# Side-chain replacements in a nanobody against a four helix bundle protein

The target is a four helix bundle protein from Nautiliaceae: MENENVILDKSYNFALRIIKVYKFLNTQKEFILSKQLLRSGTSIGANITEAQEAISKKDFKNQMSIALKEAAESRYWVKLLKDSEYLTQKQAKSLLDDLEEIIKILSKIVKNAN

The starting nanobody, numbered sequentially rather than by an antibody scheme: EVQLLESGGGEVQPGGSLRLSCAASGFEISDDFMSWYRQAPGKQREWVSTILSARNINYAESVKGRFTISRDNAKNTLYLQMSSLRAEDTAVYYCATYSILDRDPRKNLQDYYWGQGTLVTVKP

Backbone model:
């Protein structure tokens, strides 16, 4: 794992994928779960970006912990969309694979930010 | 590479029926969403129907009750059964799949993969 540029890049890429999912589901009149996923999925990178401006190690750990929580929530929404047949098994797996990479990185960062 | 090839278009009388087919290659149609769109002369392309799963199928209001989308996963083929056809159904019909599986959307900005289209003409 390189550095914070990697997690910034991965979280931004994930946010773009979530925007595509949101746009598609809107064409299918699914507005509720897709909006929840949009909020949480784009918030991961937003919180990581805010963390780059942290004024202390405690502030940094707090911001990265929020990003980790948003990633966990996003995992929940993707699983719900799969089980409600608004995402295929393969689509959900692809999104979850990207998300689990992000979660592993964030977990290490939060753990090591003591 | 994703390829979609429509067939089954032609001329038909008002009230008639046609079945359109879309042969897919480069992916499994059960792995992604499949849609039909149509474009009448001088108009914007409009959505017709999407099959999300066997139990989650959506139709544009203008075609509900007259058109049925289906797929045959073994043949990797999407279908549109059209009945009670009207003059306003005259259009080029396209099948499409939405690119949710692309893991790097910055490299491919297109949302849809499109077929070549098949012309349906409903005679006056």
């Amino acid at each position: 794992m390189e550095n914070e540029n990697v997690i910034l890049d991965k979280s931004y890429n994930f946010a773009l994928r979530i925007i595509k999912v949101y746009k598609f589901l809107n064409t299918q009149k699914e507005f509720i779960l897709s909006k929840q996923l949009l909020r949480s999925g784009t918030s991961i990178g937003a919180n990581i970006t805010e963390a780059q401006e942290a004024i202390s190690k405690k502030d940094f750990k707090n911001q990265m912990s929020i990003a980790l929580k948003e990633a966990a929530e996003s995992r929940y929404w993707v699983k719900l969309l799969k089980d409600s047949e608004y995402l295929t098994q393969k689509q959900a797996k692809s999104l979850l694979d990207d998300l689990e990479e992000i979660i592993k990185i964030l977990s290490k960062i939060v753990k090591n930010a003591n | 590479e994703v390829q979609l090839l429509e067939s089954g278009g032609g001329e038909v009388q008002p009230g008639g029926s046609l079945r359109l087919s879309c042969a897919a290659s480069g992916f499994e149609i059960s792995d992604d969403f499949m849609s039909w769109y149509r474009q009448a002369p001088g108009k914007q392309r409009e959505w017709v129907s999407t099959i999300l799963s066997a139990r989650n199928i959506n139709y544009a209001e203008s075609v509900k009750g007259r058109f049925t989308i289906s797929r045959d996963n073994a043949k990797n083929t999407l279908y549109l059964q059209m009945s009670s056809l009207r003059a306003e159904d005259t259009a080029v019909y396209y099948c499409a799949t939405y690119s949710i599986l692309d893991r790097d959307p910055r490299k491919n900005l297109q949302d849809y993969y499109w077929g070549q289209g098949t012309l349906v003409t409903v005679k006056p």

Every structure and every verdict on binding here is a computed prediction, not a measurement.

1. The nanobody's D102, in CDR3, makes a backbone hydrogen bond to the target's R17. What does D102Y do? Computed binding stays about level, and the starting design remains the running best. The tyrosine only grazes R17, which suggests that a large ring finds little to rest against here.

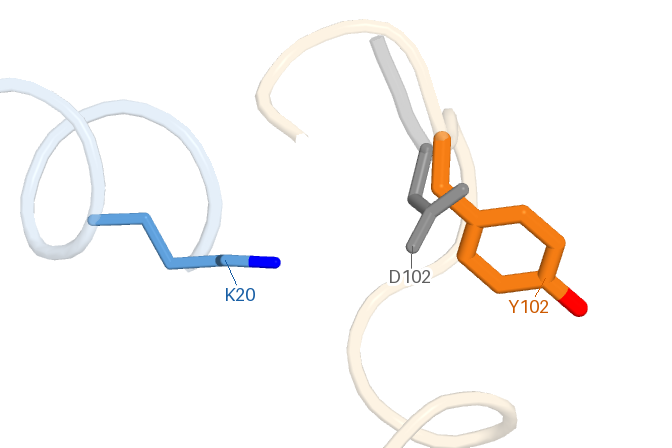
D102Y near the target's K20, with the old side chain gray, the new one orange and target residues blue. In every panel, a dashed line is a polar contact in that particular model; the text follows the consensus of the predictions, so the two can differ.

2. In CDR1, D31 forms a salt bridge with the target's K90 and a backbone hydrogen bond to its T88, while D104 in CDR3 brushes its N13. How do D31S and D104L fare together? The calculation shows no real preference, and neither is kept. S31 loses the salt bridge but retains the backbone bond and still lies against K90, and L104 stays peripheral. Both negative charges appear dispensable.

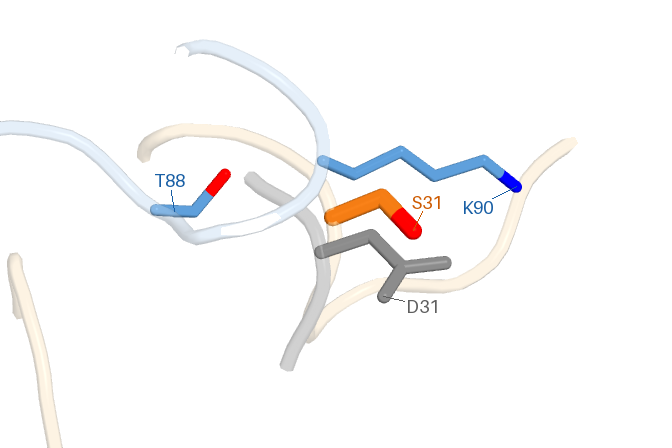
D31S with the target's T88 and K90.

3. R55 in CDR2 lies against the target's E85 and pairs with its charge. What follows from R55A? Computed binding goes down, and arginine stays. Alanine is uncharged and scarcely reaches E85, so the missing salt bridge and packing are the likely cost.

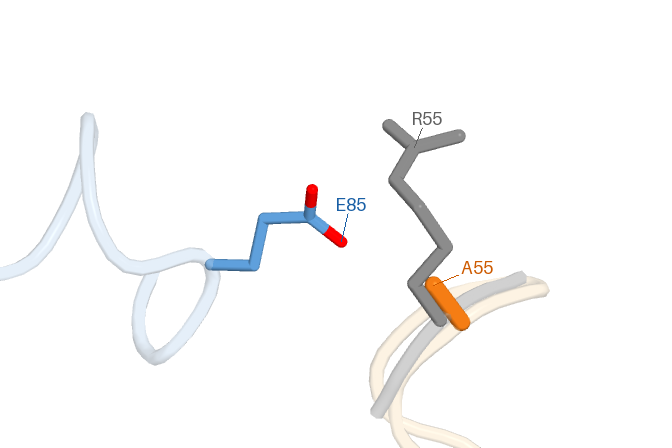
R55A beside the target's E85.

4. S99 in CDR3 hydrogen-bonds to the target's K20 through both backbone and side chain. How does S99M compare? It underperforms in silico and is dropped. Methionine keeps neither bond and hardly meets K20. A small hydroxyl group probably suits the lysine's charged tip better than a long nonpolar chain does.

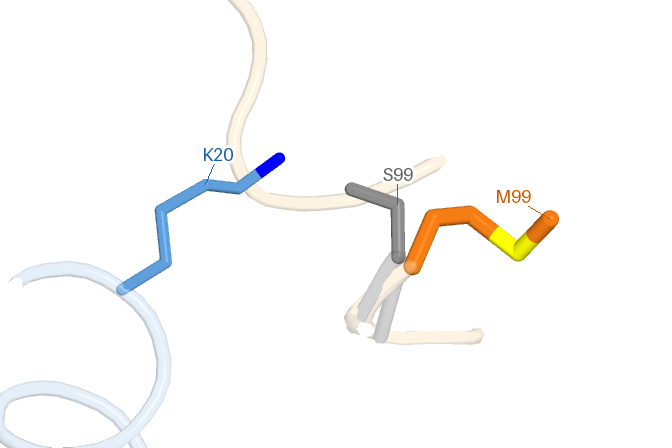
S99M with the target's K20.

5. Besides S99 with its bonds to the target's K20, CDR3 carries D111, which skims the target's K20 and K23. What happens with S99Q and D111L? The pair brings a large predicted loss and is set aside. Q99 keeps only the backbone bond, and L111 rests against K20. Losing the serine hydroxyl and removing a negative charge near two lysines may both hurt, but this round cannot separate them.

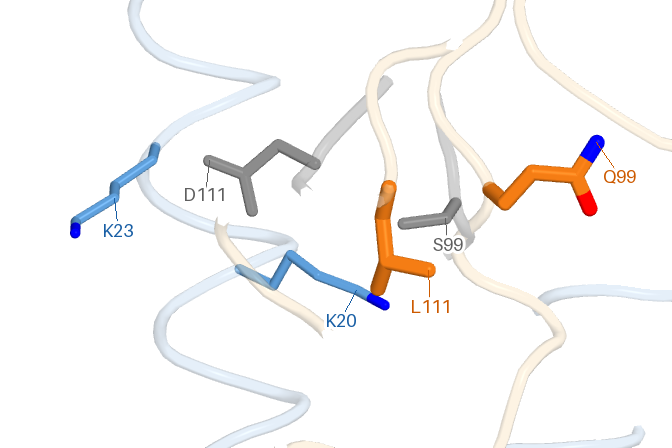
D111L and S99Q with the target's K20 and K23.

6. R106 in CDR3 forms a salt bridge with the target's D9 and leans on its L16, while the nanobody's D104 has only a glancing contact with target N13. What do D104T and R106Y change? The prediction is essentially unchanged, as is the running best. T104 has no lasting contact, and Y106 lies against N13 and L16. The ring's packing may make up for the lost charge pair.

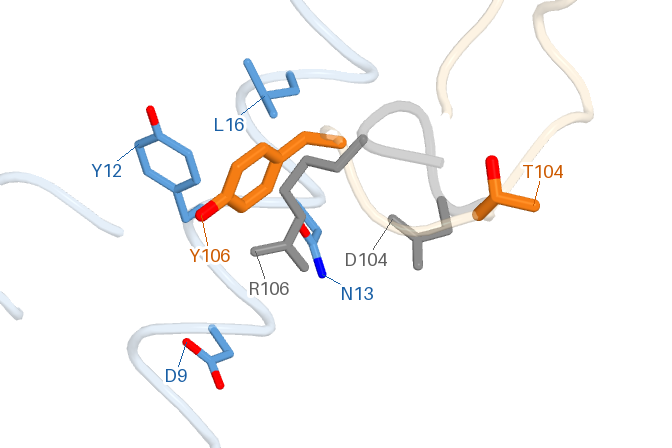
R106Y and D104T with the target's D9, Y12, N13 and L16.

7. I100 in CDR3 sits against the target's F24 and Q91, with a backbone bond to its R17, and the nanobody's D31 pairs with target K90. How does the model judge D31R with I100L? The combination is strongly disfavored by the calculation and is discarded. R31 keeps its backbone bond to the target's T88 but puts a positive charge beside K90. L100 trades F24 for the target's K20 and V21. Since neutral serine is tolerated at position 31 in round 2, repulsion is a plausible cause, though leucine's different branching may contribute.

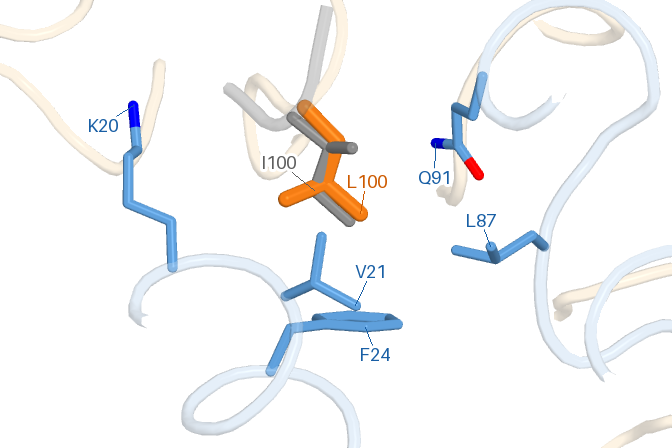
I100L among the target's K20, V21, F24, L87 and Q91.

8. L52 in CDR2 nestles against the target's F24, Q28 and Y86. R103 in CDR3 forms a salt bridge with the target's D98 while lying against its like-charged R17. What comes of L52N with R103Q? Computed binding falls sharply, and neither is carried forward. N52 makes only faint contacts, and its neighbor S53 lets go of the target's E85. Q103 holds D98 by a hydrogen bond instead of a salt bridge. Any relief from repulsion seems outweighed by the lost nonpolar packing, the lost charge pair, or both.

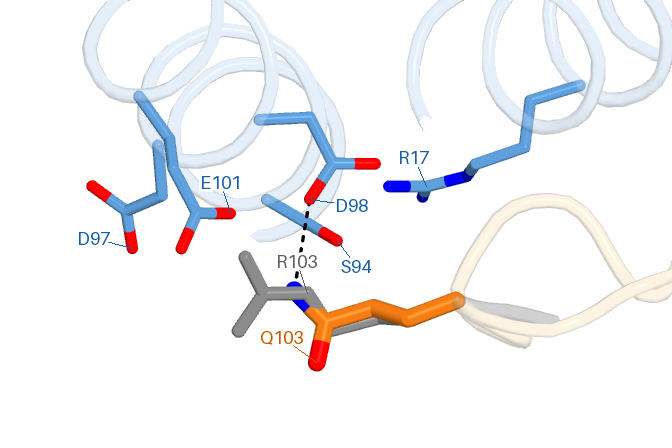
R103Q with the target's R17, S94, D97, D98 and E101.

9. What if L52S alone replaces the leucine that meets the target's F24, Q28 and Y86? The design is less likely to bind, by the model, so leucine stays. Serine only brushes the target's T88, and the pose shifts, with the nanobody's E28 and S30 gaining backbone bonds to target K90 while its D32 and T50 lose hydrogen bonds. The leucine's bulk probably helps seat the surrounding loops.

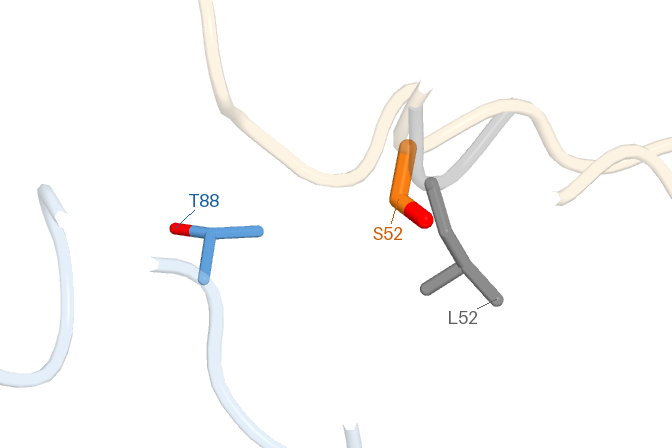
L52S near the target's T88, with the old binder laid onto the new pose.

10. Y98 in CDR3 lies on the target's K20 and F24 and hydrogen-bonds to the backbone of K20. How does Y98F fare alongside L52D, which replaces another neighbor of F24? The result is a predicted loss, and both are dropped. F98 lacks the hydroxyl bond but spreads across the target's K20, K23, F24 and T27. D52 finds no stable partner. A carboxylate seems poorly suited to an aromatic patch near the target's acidic E85, although the share owed to each replacement is unknown.

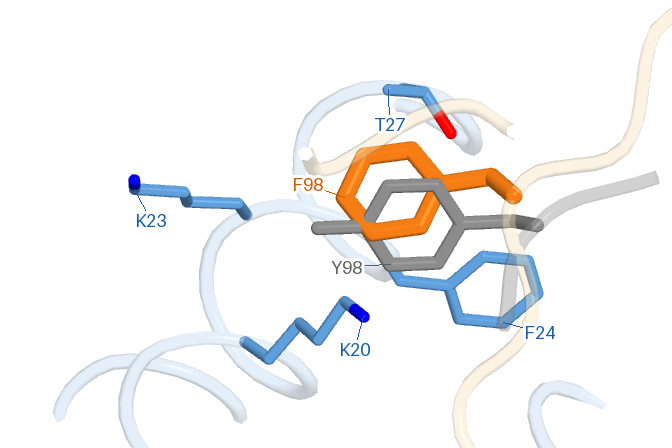
Y98F with the target's K20, K23, F24 and T27.

11. Threonine is branched like leucine, but shorter and partly polar. What does L52T do where leucine meets the target's F24, Q28 and Y86? It underperforms in silico by a wide margin and is not kept. T52 merely skims the target's Q28 and E85, and the nanobody's T50 and N58 both lose their hydrogen bonds to Q28. Lost packing is again the likely cause, though the contacts do not clearly explain why threonine fares worse than serine.

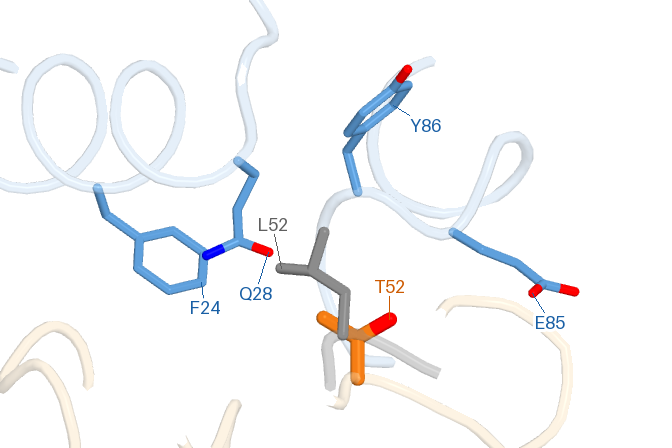
L52T with the target's F24, Q28, E85 and Y86.

12. P105 in CDR3 rests on the target's L16 and R17. What is the effect of P105A? Computed binding goes up, and this design becomes the running best. A105 still touches L16 and adds a backbone hydrogen bond to the target's N13, while the nanobody's I100 and Q110 gain contacts with target K20. Removing proline's ring frees a backbone NH and loosens the chain, which may let the loop settle better along the helix.

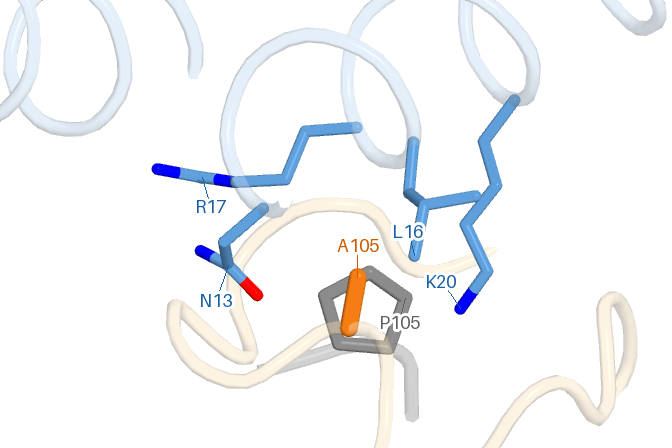
P105A with the target's N13, L16, R17 and K20.

13. In the running best, I100 now touches the target's K20, V21 and Q91. How does I100W compare? It is disfavored by the calculation, and isoleucine stays. Tryptophan keeps those contacts and also reaches the target's F24, L87 and L95, but the nanobody's D32 and T50 lose their hydrogen bonds to target Q91 and Q28, respectively. The large ring may win its own contacts by displacing the other loops.

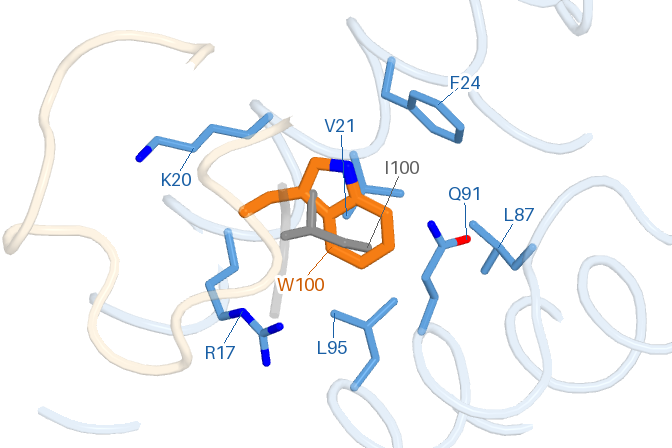
I100W among the target's R17, K20, V21, F24, L87, Q91 and L95.

14. The nanobody's D102 now only grazes the target's R17. What does D102S bring? Predicted binding is about the same, so the running best stands. S102 makes a backbone bond to R17, while its neighbor R103 stops lying against that residue. As in round 1, the side chain at position 102 seems to matter little.

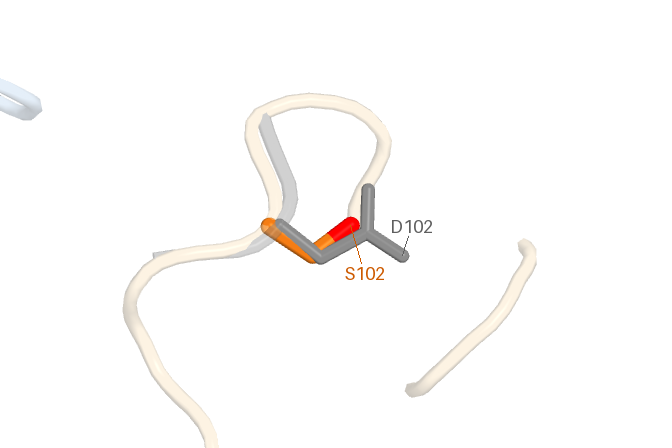
D102S, with no target residue close enough to be drawn.

15. The nanobody's R55 pairs with the target's E85, and its R106 pairs with target D9 while now leaning on target Y12. What results from R55I with R106Y? Computed binding drops, and both arginines stay. I55 touches E85 without a charge to offer, and Y106 only skims the target's Y12, N13 and L16. Rounds 3 and 6 make position 55 the likelier cause, but the nanobody's R103 also loses a salt bridge, to target E101, so the cost may be shared.

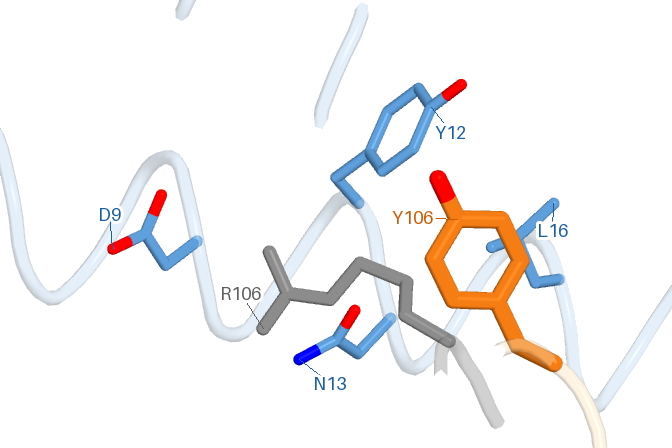
R106Y with the target's D9, Y12, N13 and L16.

16. F33 in CDR1 sits against the target's F24 and Q91, while D102 in CDR3 hardly reaches its R17. How do F33W and D102N perform together? The pair outperforms the running best in silico, and both are carried forward. W33 covers the target's V21, F24, L25, L87 and Q91, and hydrogen-bonds to Q91 and the backbone of target Y86. N102 remains marginal. Tryptophan, with its broader ring and NH donor, is the likelier source of the gain, though it is not tested alone.

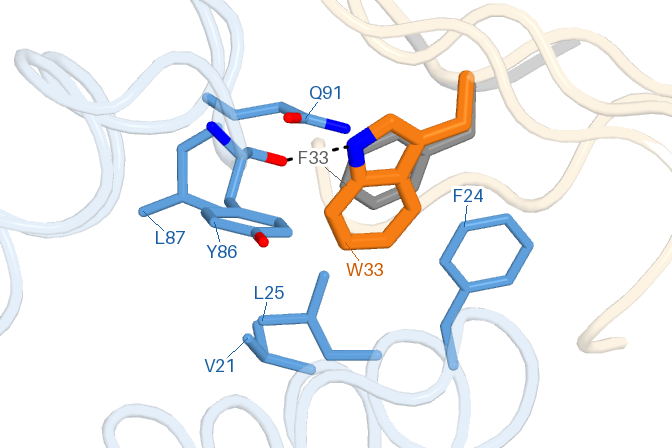
F33W among the target's V21, F24, L25, Y86, L87 and Q91.

17. In CDR2, T50 touches the target's F24 and hydrogen-bonds to its Q28, and L52 lies against both of these and target Y86. What happens with T50Y and L52Q? There is a predicted loss, and neither is kept. Y50 touches Q28 without the hydrogen bond. Q52 still meets F24 and Q28, and bonds to the target's Q91 and Y86 backbone. Meanwhile the nanobody's D31 and D32 lose hydrogen bonds and its W33 leaves target V21, which suggests that the new side chains crowd CDR1.

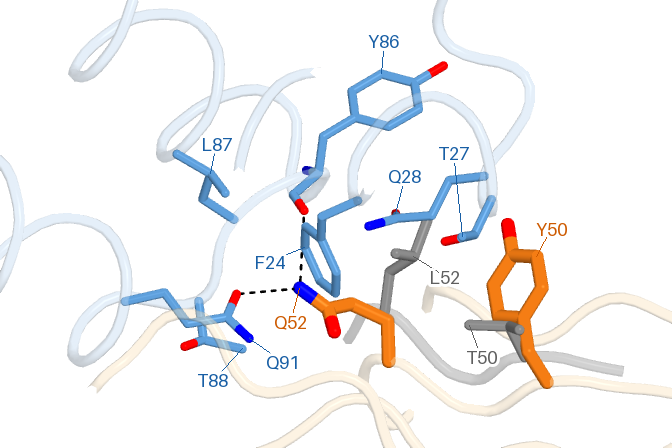
L52Q and T50Y with the target's F24, T27, Q28, Y86, L87, T88 and Q91.

The best design overall comes from round 16 and carries F33W, D102N and P105A. It shows a large predicted gain over the start, and its interface is modelled with confidence.

Its sequence is: EVQLLESGGGEVQPGGSLRLSCAASGFEISDDWMSWYRQAPGKQREWVSTILSARNINYAESVKGRFTISRDNAKNTLYLQMSSLRAEDTAVYYCATYSILNRDARKNLQDYYWGQGTLVTVKP

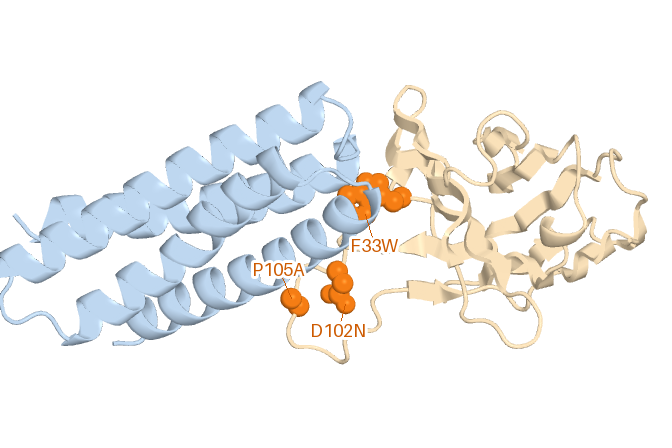
The whole final complex, with the target pale blue, the nanobody pale orange and the side chains that differ from the start as orange spheres.

Against this target, the predictions favor well-fitted nonpolar side chains around its F24, edged by hydrogen bonds. On the nanobody, that means tryptophan at 33, leucine at 52, tyrosine at 98 and isoleucine at 100. Leucine 52 has the most support, since every design with a polar or charged residue there underperforms in silico. Bulk needs to be placed with care. Designs with tryptophan at 100 or tyrosine at 50 lose the hydrogen bonds from the nanobody's D32 and position 50 to the target's Q91 and Q28, and both are disfavored.

Around this core, the predictions favor arginine at 55 for the target's E85, a small serine at 99 for its K20, and alanine over proline at 105, where the backbone can bond to its N13. The best design also keeps arginine at 103, facing the target's D98 and E101. Nanobody positions 102 and 104 look permissive, and the salt bridges from 31 and 106 can each be given up with little predicted change in the pairings of rounds 2 and 6. The calculations argue against polar residues at 52, long side chains at 99, removing the charge at 55 and, less certainly, a positive charge at 31 beside the target's K90.